Client: The target is a DUF3892 domain-containing protein from the unclassified Parcubacteria group, possibly just one domain of it: MAVRITEIAPKITPRPENVVVAHSSIQNFKWVNEQTLQTGVSSLPVMFDWIVNKKGQAFVKIGNNLPVPVFGTVAPTGQQYLRCLRNSSWSDELLELPLIIS

The starting design is a 76-residue minibinder: ELSEEEKFEALKAKIWNVFYEVARSLEASGDEDEENGASSELEAAADQLFDLFFTGAPYETLEEAYKKYEELKEEA

Backbone model:
């Protein structure tokens, strides 16, 4: 039914001091399929296409907060990226996720 | 024909499409948040749907909130 995005990776090789600071710098997403518990890592173009064109359901859950859905959007520059939608506004829960360490 | 479970899943899919349409609307509006004040009733209805959906509200509550959102959307 839906995947939970659990970790992110920036374009720059992850190092402990290199925290992702903008949505446009996220290039890979680790996720869990909530029904099967299968995990995977998908690139930004793959995730964007799946969410936007195939209407895939994705969300983020931070701590004890309610889950927030993830949708694709386009920057004024034309760059495609993902962002959380909270109470009819874009929100930055993706930036709070831990970095993919593998 | 549709079971109660199937009706509930269909309603939840419709509500998820509302979330999708809100995201598309924000993308189309672009960079000016202050000009969207005229749609504040619609935004409040969408916020209520978000809250009810993710807190696990029962079918009747979700259906009522969904219908309210759709009525406001048609008026806008």

What does the site look like?

Consultant: The target offers a largely hydrophobic strand surface, including Pro69, Phe71, Leu85 and Trp90, bordered by loops carrying Lys55, Leu66, Asn87 and Ser88. The binder's first helix lays Trp16, Phe19, Tyr20 and Ala23 around target Phe71, while its second contributes Asp47, Phe50, Phe54 and Thr55. The structures and binding effects described here, however believable, are computed rather than measured.

Client: What does the first trial, E9A+Y20Q+D47E, do?

Consultant: It underperforms the starting design in silico, and the binder has no reliable placement. Originally, binder Tyr20 rests against target Lys55 and Phe71 and hydrogen-bonds to the Val52 backbone, binder Asp47 hydrogen-bonds to target Ser88, and binder Glu9 makes no lasting contact. Glutamine gives up the ring and glutamate lengthens the acid's reach, so either could be responsible.

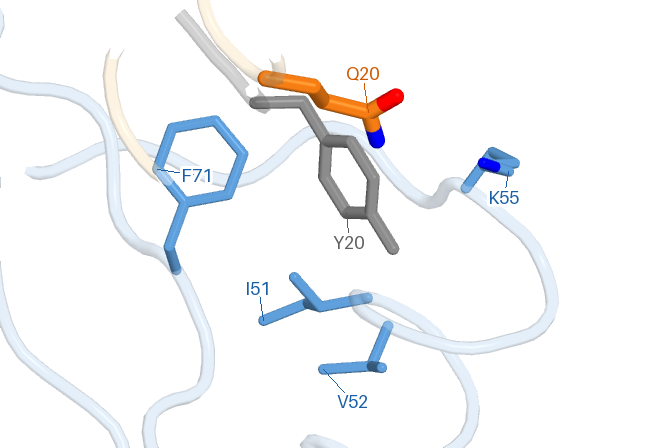
Y20Q near target Ile51, Val52, Lys55 and Phe71, with the old side chain gray, the new one orange and target residues blue. The close-ups each come from a single predicted structure, whose polar contacts are dashed; the text follows the consensus of the predictions, so the two can differ.

Client: And F19W+A46I+D47E?

Consultant: This scores below the starting design, with no dependable binding mode. Binder Phe19 originally meets target Phe71, and binder Ala46 only grazes target Ser88. All three substitutions add bulk, so crowding is plausible, though none is isolated.

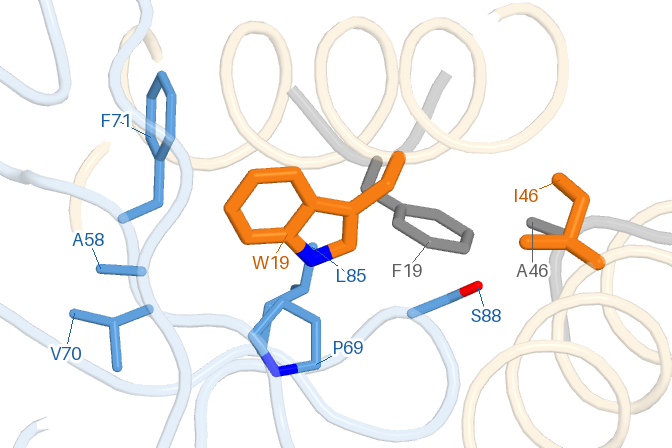
F19W and A46I beside target Pro69, Phe71, Leu85 and Ser88.

Client: What about D47F alone?

Consultant: It is predicted to destabilize the complex, and the binder's position becomes uncertain. From the second helix, Asp47 lies against target Asn87 and hydrogen-bonds to both the backbone and side chain of Ser88. Phenylalanine's ring cannot make those bonds, which suggests this loop needs a polar partner.

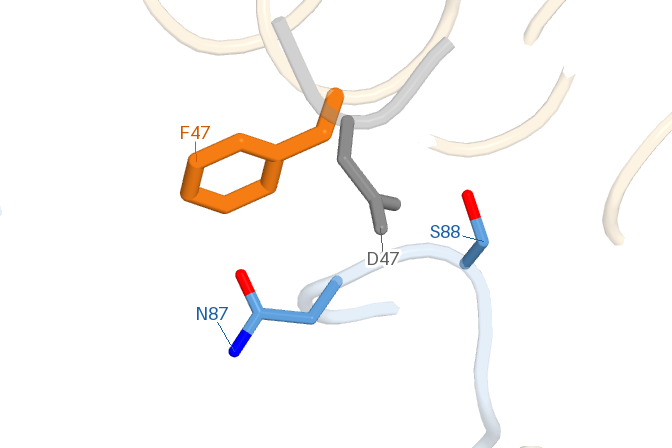
D47F next to target Asn87 and Ser88.

Client: How does Y20H+D51E fare?

Consultant: It scores about level with the starting design, which remains the current lead. Binder His20 keeps the contacts with target Lys55 and Phe71 but lacks tyrosine's bond to the Val52 backbone. Binder Asp51 only brushes target Leu66, and Glu51 has no consistent partner. The Val52 bond therefore looks dispensable.

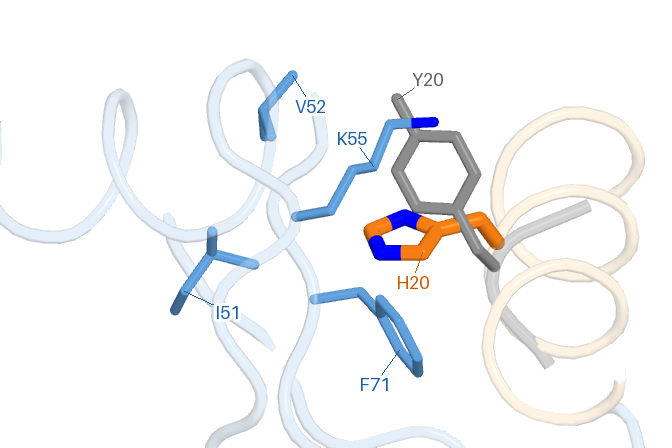
Y20H among target Ile51, Val52, Lys55 and Phe71.

Client: What happens with L26N?

Consultant: The variant underperforms in silico and cannot be placed with confidence. Leu26, on the binder's first helix, normally nestles against target Ser89 and Trp90. Asparagine is similar in size but polar, so it probably makes a poorer neighbor for the tryptophan ring.

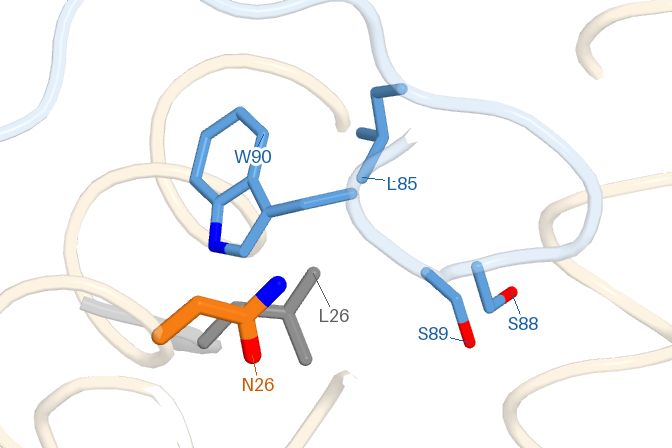
L26N beside target Leu85, Ser88, Ser89 and Trp90.

Client: And Y20F+L26I+F50W?

Consultant: That scores below the current lead, with no trustworthy arrangement of the complex. Binder position 20 loses its hydroxyl, position 26 branches closer to the backbone, and Phe50, which sits against target Leu85 and Arg86, becomes a larger ring. The blame cannot be divided, but keeping side chains hydrophobic is evidently not enough.

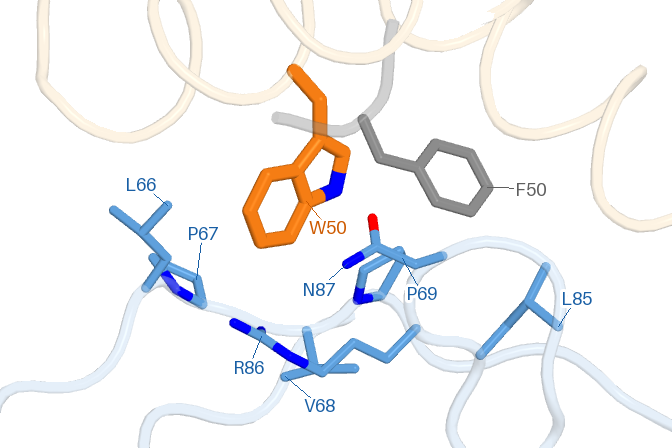
F50W near target Leu66, Pro69, Leu85, Arg86 and Asn87.

Client: What does Y20R+T55S give?

Consultant: It outperforms the starting design in silico and becomes the current lead. Binder Arg20 still lies against target Lys55 and Phe71, but hydrogen-bonds to the backbone of Lys55 instead of Val52. Arginine suits such a spot, with a long stem for packing and a tip that donates hydrogen bonds. Binder Ser55 keeps only a trace of threonine's contact with target Leu66. Arginine is the likelier contributor, though the two arrive together.

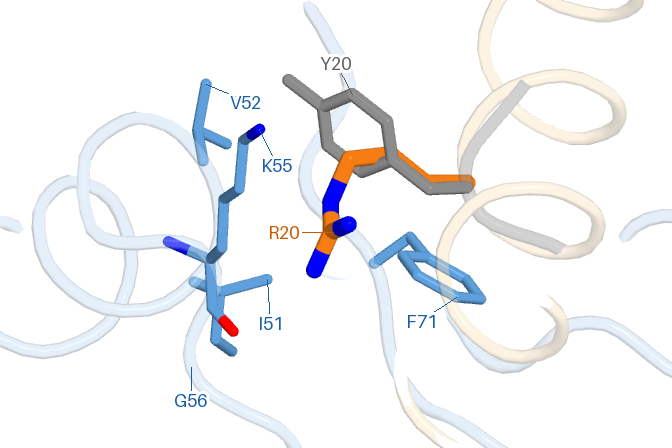
Y20R with target Val52, Lys55, Gly56 and Phe71.

Client: With those carried forward, what does F19Y do?

Consultant: The added hydroxyl is predicted to destabilize the complex. Binder Tyr19 keeps target Phe71 and also reaches Leu85, while binder Phe50 loses its own contact with Leu85. A polar tip may be intruding on a hydrophobic cluster. Binder Trp16 gains a hydrogen bond to target Gln57, but that does not compensate.

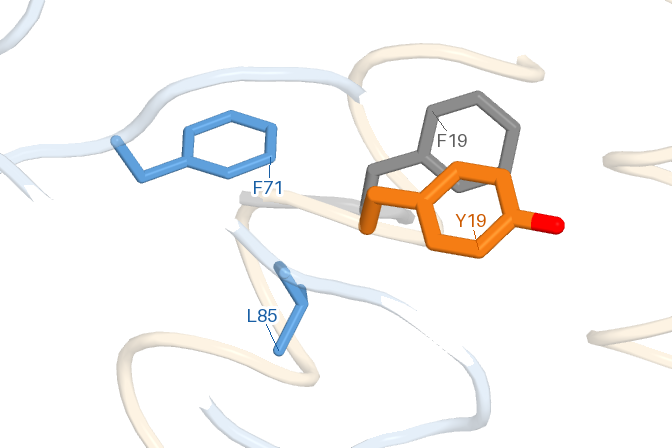
F19Y beside target Phe71 and Leu85.

Client: How about L26A+F54L?

Consultant: The pair scores far below the current lead, and no clear binding mode emerges. In the current lead, binder Leu26 covers target Ser88, Ser89 and Trp90, and binder Phe54 lies against target Pro67 and Pro69. Shrinking both probably strips hydrophobic contact from two separate parts of the interface.

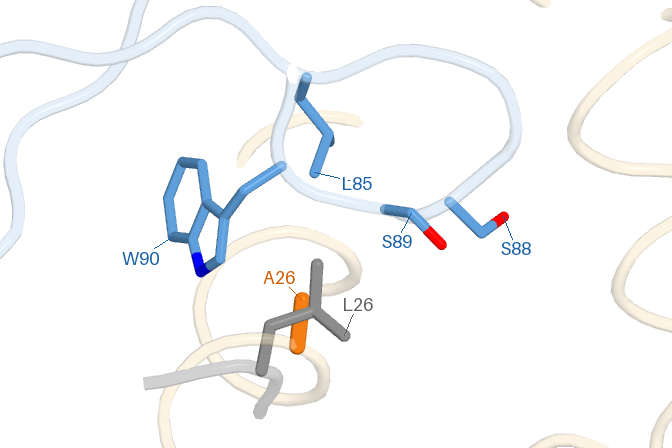
L26A near target Leu85, Ser88, Ser89 and Trp90.

Client: And F50M?

Consultant: This substitution is predicted to stabilize the complex, so it joins the current lead. Before the change, binder Phe50 touches target Leu85 and Asn87, whereas Met50 touches Pro69 and Leu85. A flexible, unbranched chain may settle between these hydrophobic residues more easily than a rigid ring. The bond from binder Trp16 to target Gln57 also appears.

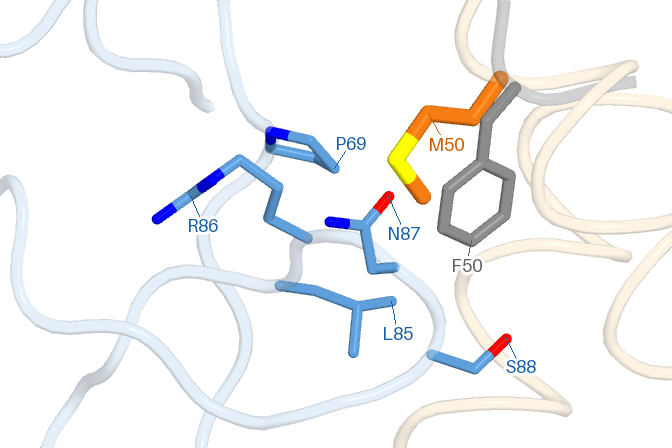
F50M among target Pro69, Leu85, Arg86, Asn87 and Ser88.

Client: What comes of R20Y+L26I+D51W?

Consultant: It underperforms the current lead in silico. Binder Tyr20 retains target Phe71 but loses arginine's contact and backbone bond with Lys55, and binder Trp16 loses its bond to target Gln57. Binder Ile26 keeps leucine's partners, and binder Trp51 makes fuller contact with target Leu66. The result fits a useful role for Arg20 without proving it.

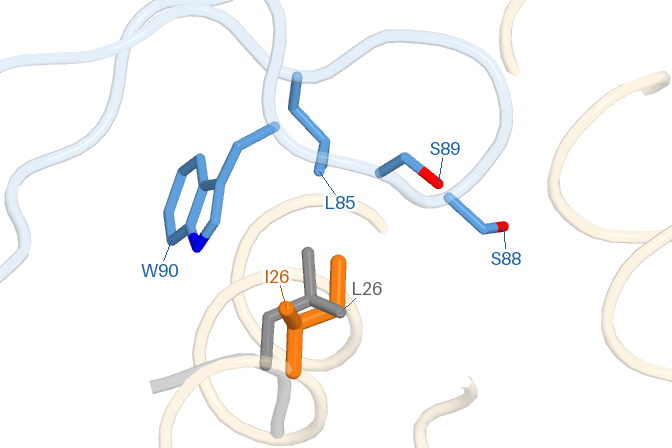
L26I beside target Leu85, Ser88, Ser89 and Trp90.

Client: What about D47N?

Consultant: Its score is essentially unchanged, and the current lead keeps aspartate. Binder Asn47 preserves the contact with target Asn87 and the hydrogen bonds to Ser88, suggesting that length and hydrogen bonding matter more here than charge. The bond between binder Trp16 and target Gln57 disappears at no evident cost.

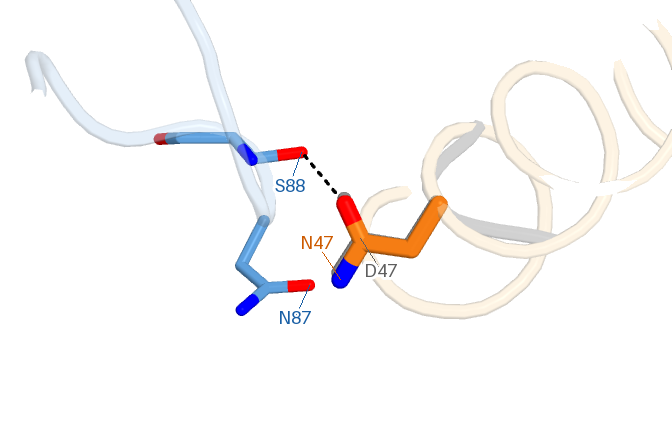
D47N next to target Asn87 and Ser88.

Client: How does F19Y+V22I+A23K do?

Consultant: It is predicted to destabilize the complex greatly, leaving the binder's placement unresolved. In the current lead, binder Ala23 tucks against target Phe71 and Trp90, and binder Val22 against target Leu85 and Ser88. A long, charged lysine probably fits badly by those rings, but F19Y is already unfavorable alone, and isoleucine adds bulk too.

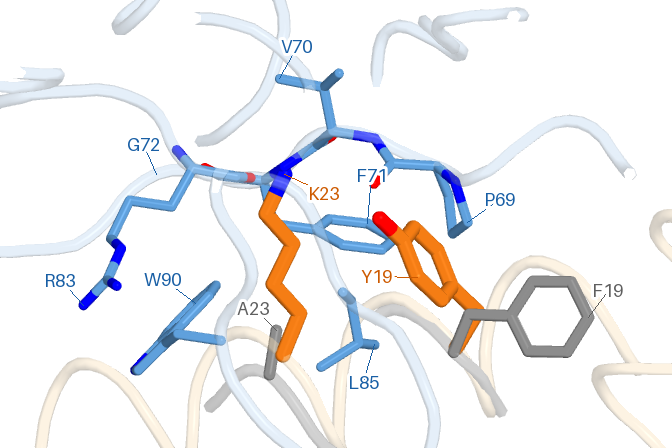
F19Y and A23K, overlaid on the earlier design's pose, near target Phe71, Arg83, Leu85 and Trp90.

Client: And V22L+L26Y?

Consultant: This variant scores below the current lead. Binder Leu22 loses target Ser88 and hardly reaches Leu85. Binder Tyr26 picks up Leu85 and a hydrogen bond to the Ser88 backbone, keeping Trp90 but giving up Ser89. Binder Trp16's bond to target Gln57 also goes. The new contacts apparently fail to replace the fit of valine and leucine.

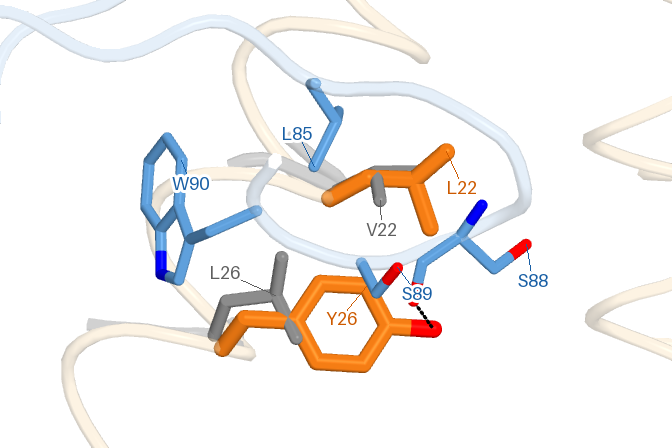
L26Y and V22L beside target Leu85, Ser88, Ser89 and Trp90.

Client: What does D33S+E34A+E43F do?

Consultant: It outperforms the current lead in silico by a wide margin and takes its place. Asp33 and Glu34, in the binder's loop, have no stable target contacts beforehand. Now Ser33 hydrogen-bonds to target Ser89, and Ala34 bonds backbone to backbone with target Ser88. On the second helix, Phe43 touches Ser88 as glutamate does, but adds a hydrogen bond through its own backbone.

The unchanged binder Glu32 also engages, forming a salt bridge with target Arg83 and both contact and a backbone-to-backbone bond with Trp90. Meanwhile, binder Leu26 loses target Ser88, and binder Trp16 loses its Gln57 bond. Removing three acidic side chains may let the loop settle against the target, though no single substitution can take the credit.

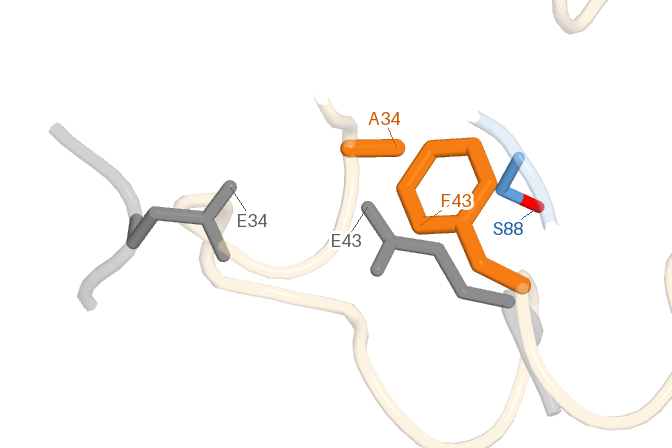
E43F and E34A near target Ser88.

Client: On that background, what about D47N+D51E?

Consultant: The combination underperforms in silico. Binder Asn47 keeps aspartate's interactions with target Asn87 and Ser88, and binder Glu51 makes more contact with target Leu66. Each substitution appears earlier in a neutral trial, and the contacts do not explain this drop.

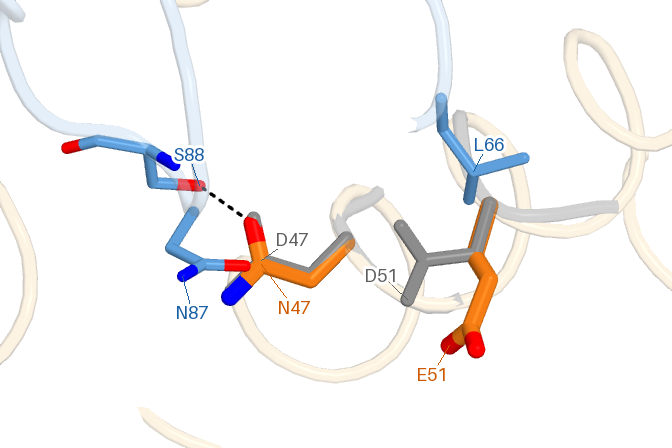
D47N and D51E with target Leu66, Asn87 and Ser88.

Client: And L26Y+M50V?

Consultant: It scores far below the current lead, without a credible docked position. Binder Leu26 ordinarily meets target Ser89 and Trp90, and binder Met50 spans target Pro69 and Leu85. Valine may be too short for that span and is less favorable in a helix, while tyrosine may crowd the neighboring loop contacts. Their effects cannot be separated.

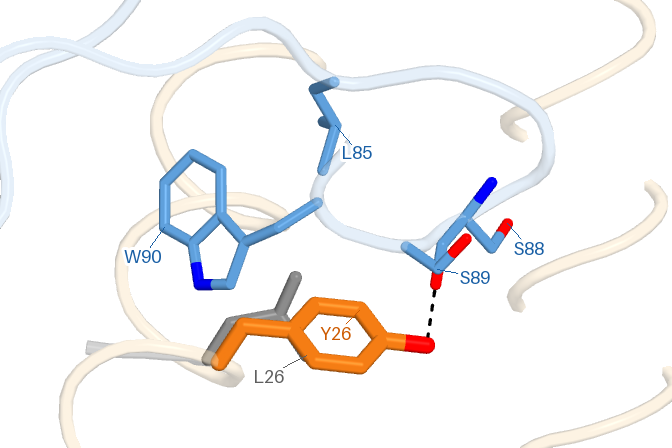
L26Y near target Leu85, Ser88, Ser89 and Trp90.

Client: Which design is best overall?

Consultant: The one carrying Y20R+D33S+E34A+E43F+F50M+T55S, which scores far above the start and has a confidently predicted interface: ELSEEEKFEALKAKIWNVFREVARSLEASGDESAENGASSELFAAADQLMDLFFSGAPYETLEEAYKKYEELKEEA

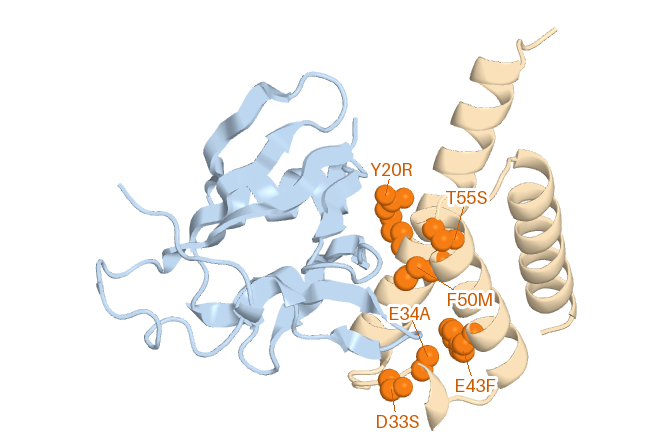
The final complex, with the target pale blue, the binder pale orange and side chains that differ from the start as orange spheres.

Client: So what does this target want from a binder?

Consultant: The predictions favor a closely fitted hydrophobic center. Binder Trp16, Phe19 and Ala23 surround target Phe71, Val22 meets target Leu85, and Leu26 meets target Trp90. Flexible methionine is preferred to phenylalanine at binder position 50, against target Pro69 and Leu85, with binder Phe54 covering the target's prolines.

Around that center, they favor hydrogen bonding. Binder Arg20 reaches the target's Lys55 backbone, and position 47 suits a short polar side chain facing target Ser88, with aspartate the safer choice. The largest predicted gain comes with small, uncharged residues at binder positions 33 and 34 together with Phe43, as the binder's loop engages target Ser88 through Trp90 and its Glu32 pairs with target Arg83.

On single-substitution evidence, the predictions argue against a hydroxyl on the binder's ring at 19, asparagine at 26 and phenylalanine at 47. More tentatively, they disfavor enlarging 22 or 23, reshaping 26, shrinking 54, and placing valine or tryptophan at 50.